The target was the bacterial flagellar basal-body rod protein FlgC: MDFMTAIDIGASALKAERTHLNVISMNLANAKTTRTVDGGPYRRKEVIFKETEVQSPFSKAMNSALDQEVKGVRVESVQNDRRPLKQVYEPGHPDANEEGYVSYPDINVVEEMTNMLQAMRAYEANVSTITTSKSMYSKALEIGR

The starting binder was a minibinder of 63 residues: DLEELLQIEKNLKKVLRQLEAESPPENEELLRKVREKLAIVKRMIKATKKAMAEERAASGGGQ

The two are predicted to dock like this:
Amino acid sequence: MDFMTAIDIGASALKAERTHLNVISMNLANAKTTRTVDGGPYRRKEVIFKETEVQSPFSKAMNSALDQEVKGVRVESVQNDRRPLKQVYEPGHPDANEEGYVSYPDINVVEEMTNMLQAMRAYEANVSTITTSKSMYSKALEIGR
Amino acid sequence: DLEELLQIEKNLKKVLRQLEAESPPENEELLRKVREKLAIVKRMIKATKKAMAEERAASGGGQ
């Protein structure tokens, strides 16, 4: 894998991981939100990723020349999680129903923190790959003149 | 994009403020984890700003 292909793959992964981190942070910020502007409780958001070909002229030429598939990643969609809301008995809560139950998002804060750490590590690795690839590319241009 | 990282920082600051306001002793481990994640995001923002400045310098006049 050459430097330009590594940069293209890393760039697509960075964009995808930033979106993923943002969604996780929103879930954390709204873990106890029982009423949104739409009137109902916050629903956990999930990110659906998809592999895709790296979208640059160099990557396309390289795939043809090597008879290999070089793949990046992108966010296909951000959608509500299918998990049902949690019902908690809190009859004094302003959002309690007639039976005294409040609907909370089904968000486990510890799980979301773990997901955030993993996404942060992936982001940092991709930044490192891009930085290293740009440095090597710049050095190769200097030498190959 | 820098904008998404700044939004993540804002959301984590909100979580931190909510946990600090509640202040039961059971939240100490969670507070520590949120502060750690916030520190990481701040480092990511700083690195992103540096990389953007280097790209502008490398492009030779897009300033």

The site lay mainly on two helical stretches of FlgC, R18 to N30 and V109 to E124, with K32 in a loop. It mixed greasy side chains such as L21, L28, M113, M116 and M120 with polar ones such as R18, N22 and S25. The binder had two helices joined by a loop, and at first it could not be placed reliably on the target. Every structure and binding effect described here came from computation, not measurement.

Trial 1 combined L5N in the binder's first helix with E55R in its second. Neither old residue had a known partner. The pair came out behind in the prediction, and the starting sequence remained the working design. Placement was still uncertain, so contacts could not explain the loss.

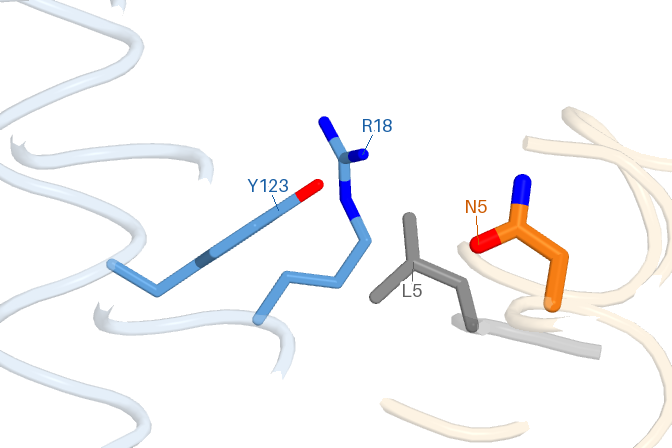
L5N near the target's R18 and Y123, with the old side chain gray, the new one orange and target residues blue. These views use one predicted model apiece and draw its polar contacts as dashes; the discussion ignores those that don't recur across predictions.

Trial 2 made the replacement L30V, shortening a second-helix leucine whose contacts were unknown. The prediction put it behind, again without a dependable pose. Valine suits helices less well than leucine, which may have contributed.

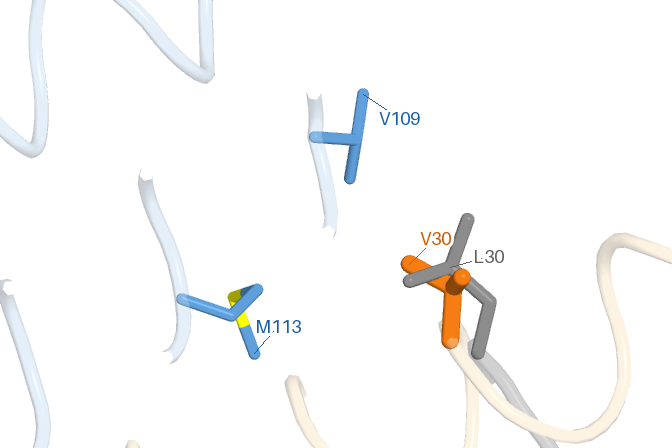
L30V beside the target's V109 and M113.

Trial 3 tried I8M in the first helix, exchanging a branched side chain of unknown contacts for a flexible one. It came out behind in the prediction. The binder's position stayed unresolved, leaving no structural explanation.

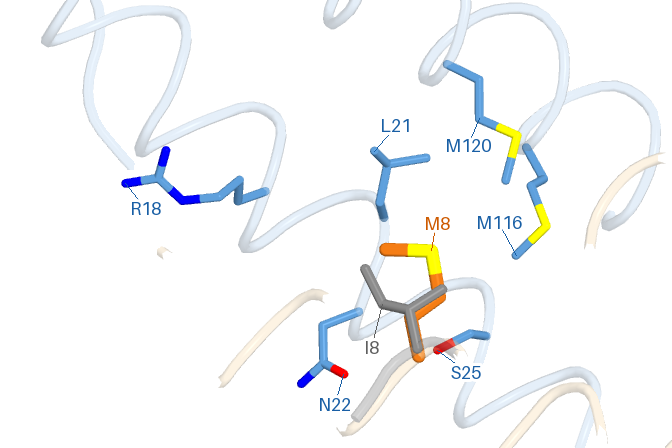
I8M among the target's R18, L21, N22, S25, M116 and M120.

Trial 4 removed a negative charge from the binder's loop with E22S, where no partner could yet be assigned. This variant fell behind in the prediction and was set aside, with no trustworthy contacts to say why.

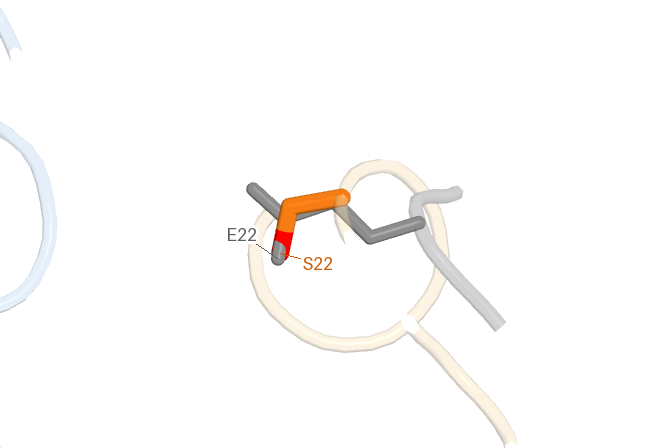
E22S with the old binder laid onto the new pose and no target residue near enough to draw.

Trial 5 paired D1E at the binder's N-terminus with K37H in the second helix, neither of which had established contacts. The pair came out ahead in the prediction and became the working design. The binder now had a credible pose. Its E1 lay against the target's R18, while H37 hydrogen-bonded to the backbone of the target's M113 and nestled among M113, M116 and M120. A compact, largely neutral ring plausibly suited that methionine patch better than a charged lysine, though the two replacements shared the credit.

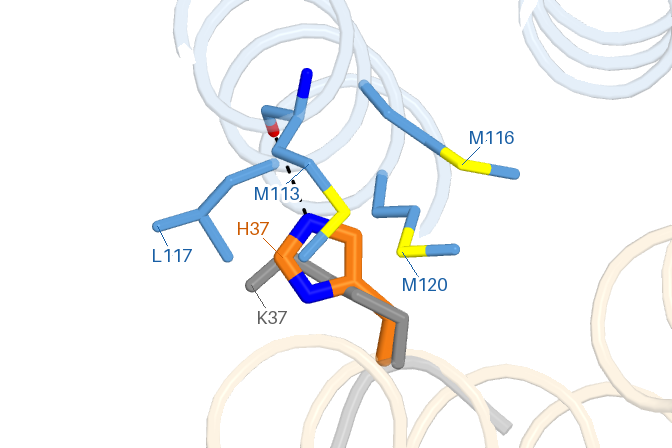
K37H beside the target's M113, M116, L117 and M120.

Trial 6 tested N11L in the first helix, where the asparagine had rested on the target's S25 and hydrogen-bonded to it. The prediction placed this variant far behind, and the reliable pose vanished. Leucine is similar in size but its side chain cannot hydrogen-bond, so the polar link probably helped hold the helix in register.

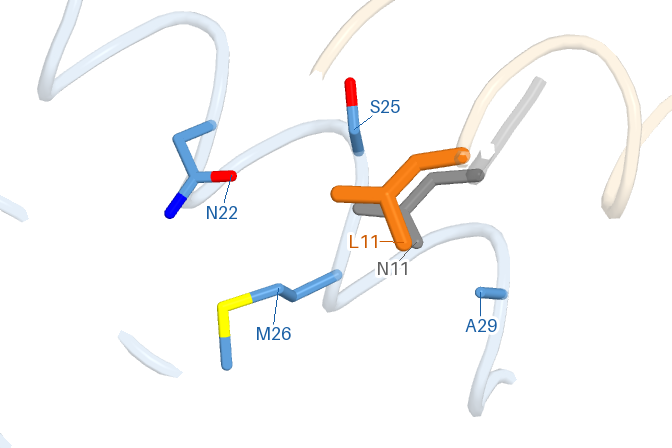
N11L facing the target's N22, S25, M26 and A29.

Trial 7 introduced L5D, replacing a binder leucine that had leaned on the target's Y123. It came out ahead in the prediction and was carried forward. D5 formed a salt bridge with the target's R18, which the binder's E4 stopped doing. The binder's T48 gained a hydrogen bond to R18 and its M44 met the target's L21, while its K33 drew back from M113. The negative charge was the likely benefit, consistent with the similarly shaped but neutral asparagine not helping earlier, albeit in a different background.

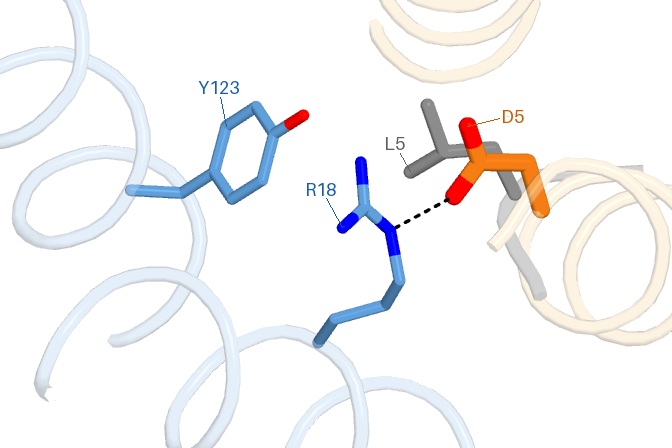
L5D with the target's R18 and Y123.

Trial 8 combined K14L and H37Q. The binder's K14 had lain against the target's A29, and H37 had made its backbone hydrogen bond in the methionine patch. The variant came out about level in the prediction, so the working design stood. L14 found no lasting partner, but Q37 kept the bond to M113 and still touched M116 and M120. The binder's L30 and K33 also settled against M113, and its E36 formed a salt bridge with the target's R121. Glutamine apparently could fill much of histidine's role, although gains and losses may have cancelled.

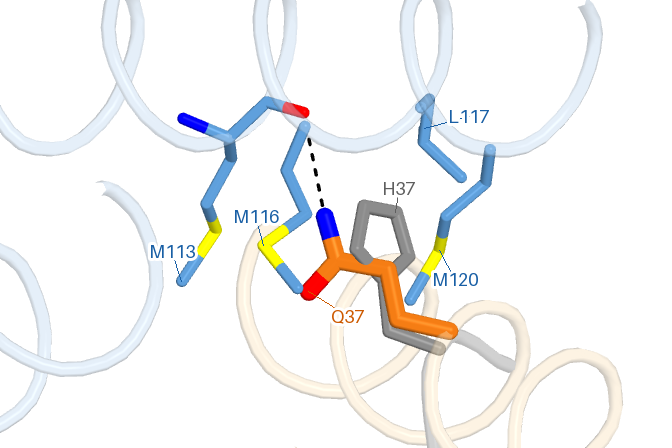
H37Q with the target's M113, M116, L117 and M120.

Trial 9 made V15I and I40E, one in each binder helix. V15 had sat against the target's L28 and A29, and I40 against its M120. Together they came out far behind in the prediction, with no dependable placement. A charge beside methionine could have been costly, as could extra bulk at position 15, and the trial did not separate them.

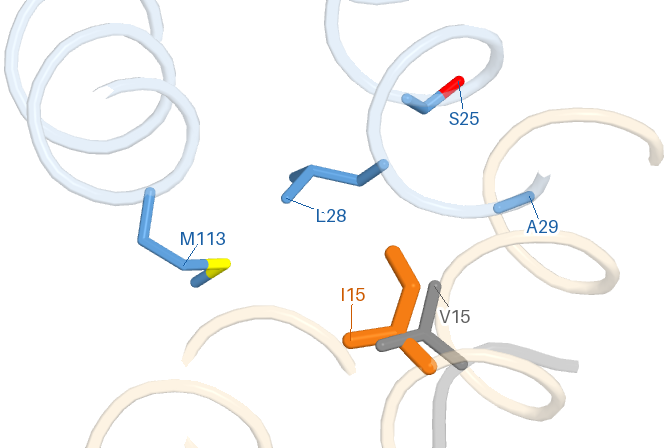
V15I near the target's S25, L28, A29 and M113.

Trial 10 joined H37K to K46A in the second helix. H37 had engaged the target's M113, M116 and M120, whereas K46 had no regular partner. Far behind in the prediction, the variant also lost its defined pose. Restoring lysine at position 37 was the likelier cause, since it put a charge back at the methionine patch, but K46A could not be excluded.

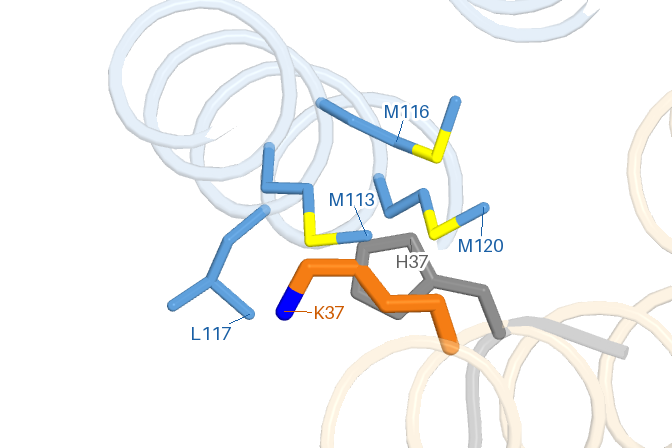
H37K next to the target's M113, M116, L117 and M120.

Trial 11 brought together E1D and K14R, at binder residues that had touched the target's R18 and A29, respectively. The prediction left the pair far behind, and the binder could no longer be placed with confidence. Both replacements preserved charge, so reach or shape may have mattered, but the contacts did not settle it.

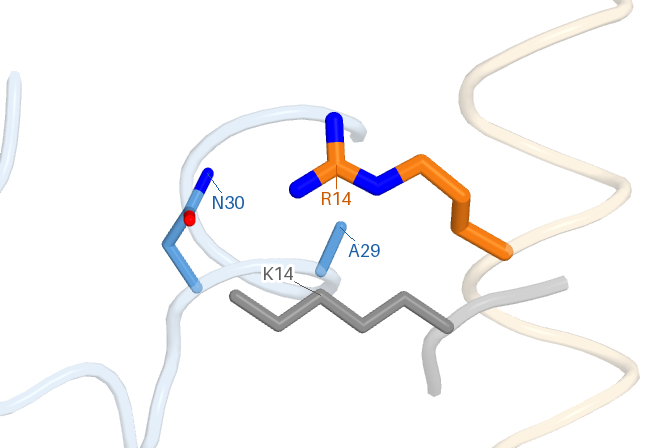
K14R near the target's A29 and N30.

Trial 12 changed the second helix with K33M and I40W. K33 had only grazed the target's M113, and I40 had rested on its M120. This variant came out ahead in the prediction and became the working design. M33 lay against M113, while W40 spread across the target's L21, M120, Y123 and E124 and hydrogen-bonded to E124. The binder's E1 let go of R18, and its M44 of L21. Methionine likely matched a greasy neighbor better than lysine did, and tryptophan offered a broad ring with a hydrogen-bond donor. Neither was tested alone.

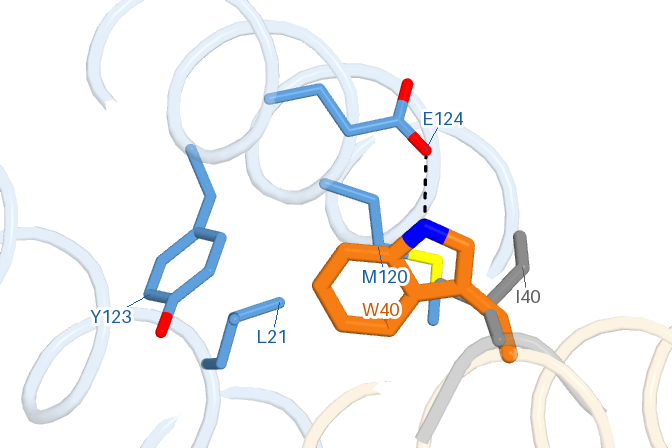
I40W with the target's L21, M120, Y123 and E124.

Trial 13 applied D5Q and I8E to the first helix. D5 had held the salt bridge to the target's R18, and I8 had fitted against its L21 and N22. The result was far behind in the prediction. Q5 only brushed R18 and Y123, E8 made glancing contact with L21, N22, S25 and M116, and the binder's H37 lost its backbone hydrogen bond. Removing a charge beside arginine and adding one beside leucine may both have loosened the fit.

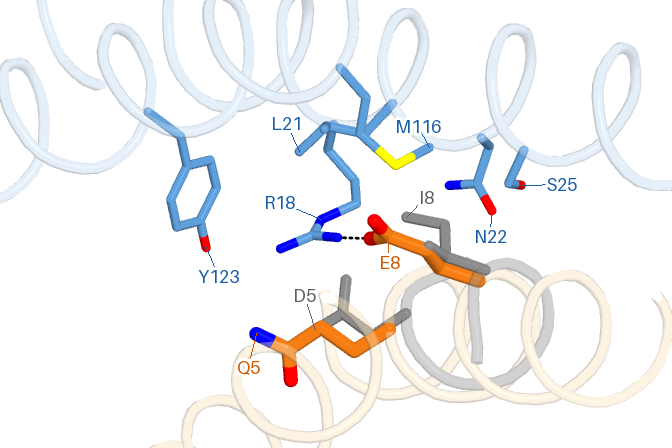
I8E and D5Q with the target's R18, L21, N22, S25, M116 and Y123.

Trial 14 combined E22L and M44S. The binder's E22 had formed a salt bridge from the loop to the target's K32, and its M44 had leaned on Y123. The pair finished far behind in the prediction, without a credible pose. Leucine could not pair with lysine and serine offered little surface to an aromatic ring, so either loss could have been responsible.

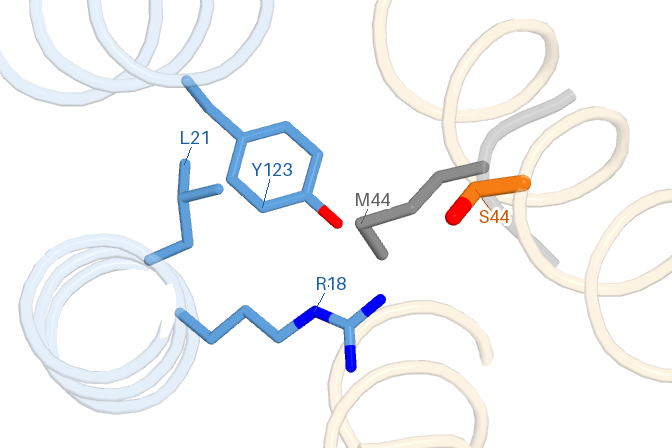
M44S near the target's R18, L21 and Y123.

Trial 15 enlarged two first-helix side chains with L12F and V15I. L12 had touched the target's M116, and V15 its L28 and A29. In the prediction, this came out far behind. Yet F12 reached S25 and L28 as well as M116, and I15 kept valine's partners. The binder's E1 also gained a salt bridge to R18, and its L30 met M113. These contacts did not explain the loss. Crowding was possible, and V15I had now appeared in two losing pairs, though never alone.

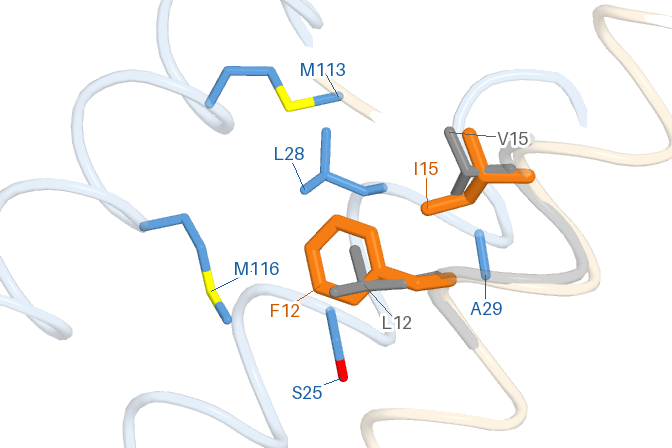
V15I and L12F with the target's S25, L28, A29, M113 and M116.

Trial 16 paired D5Q with M44I, at binder residues that had engaged the target's R18 and Y123, respectively. It came out far behind in the prediction. I44 still lay against Y123, but Q5 scarcely reached R18 or Y123, and the binder's E4 took over the salt bridge. As in trial 13, losing the charge at position 5 was a likely cause, although the branched isoleucine may have contributed.

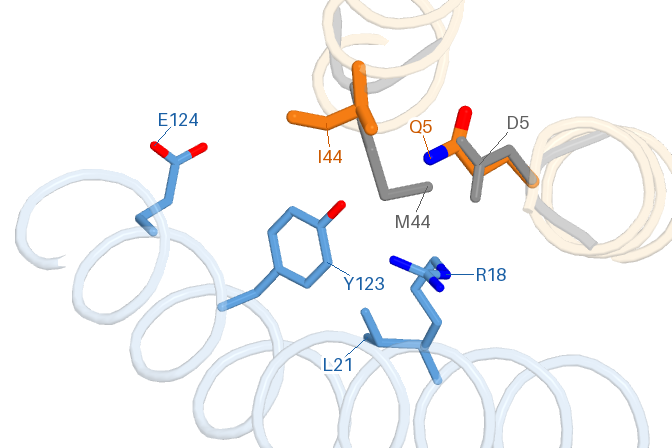
D5Q and M44I with the target's R18, L21, Y123 and E124.

The best design overall was that of trial 12, which carried D1E, L5D, K33M, K37H and I40W. It came out far ahead of the start in the prediction, with a confidently modelled interface: ELEEDLQIEKNLKKVLRQLEAESPPENEELLRMVREHLAWVKRMIKATKKAMAEERAASGGGQ

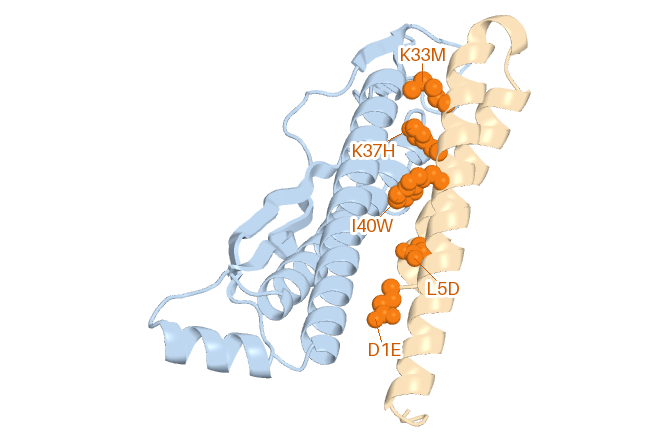
The whole final complex, with the target pale blue, the binder pale orange and side chains that differ from the start as orange spheres.

The predictions favored a binder that covered FlgC's greasy patches and met its polar groups with matching partners. In the first helix, the clearest evidence came from single replacements: aspartate at position 5 for the target's R18, and asparagine at 11 for its S25. The binder's I8, L12 and V15 supplied moderately sized nonpolar surfaces against the target's L21, M116, L28 and A29, and an acid at loop position 22 met the target's K32.

In the second helix, the predictions favored nonpolar side chains at 30, 33 and 34 against the target's V110 and M113, and histidine or perhaps glutamine at 37 to bond with the M113 backbone. Tryptophan at 40 spanned the target's L21, M120, Y123 and E124, with methionine at 44 against Y123 and threonine at 48 bonding to R18.

The predictions disfavored leucine at 11 and, less certainly because the replacements came in pairs, glutamine at 5, charges at 8, 37 or 40, extra bulk at 12 and 15, and giving up the binder's E22 or M44.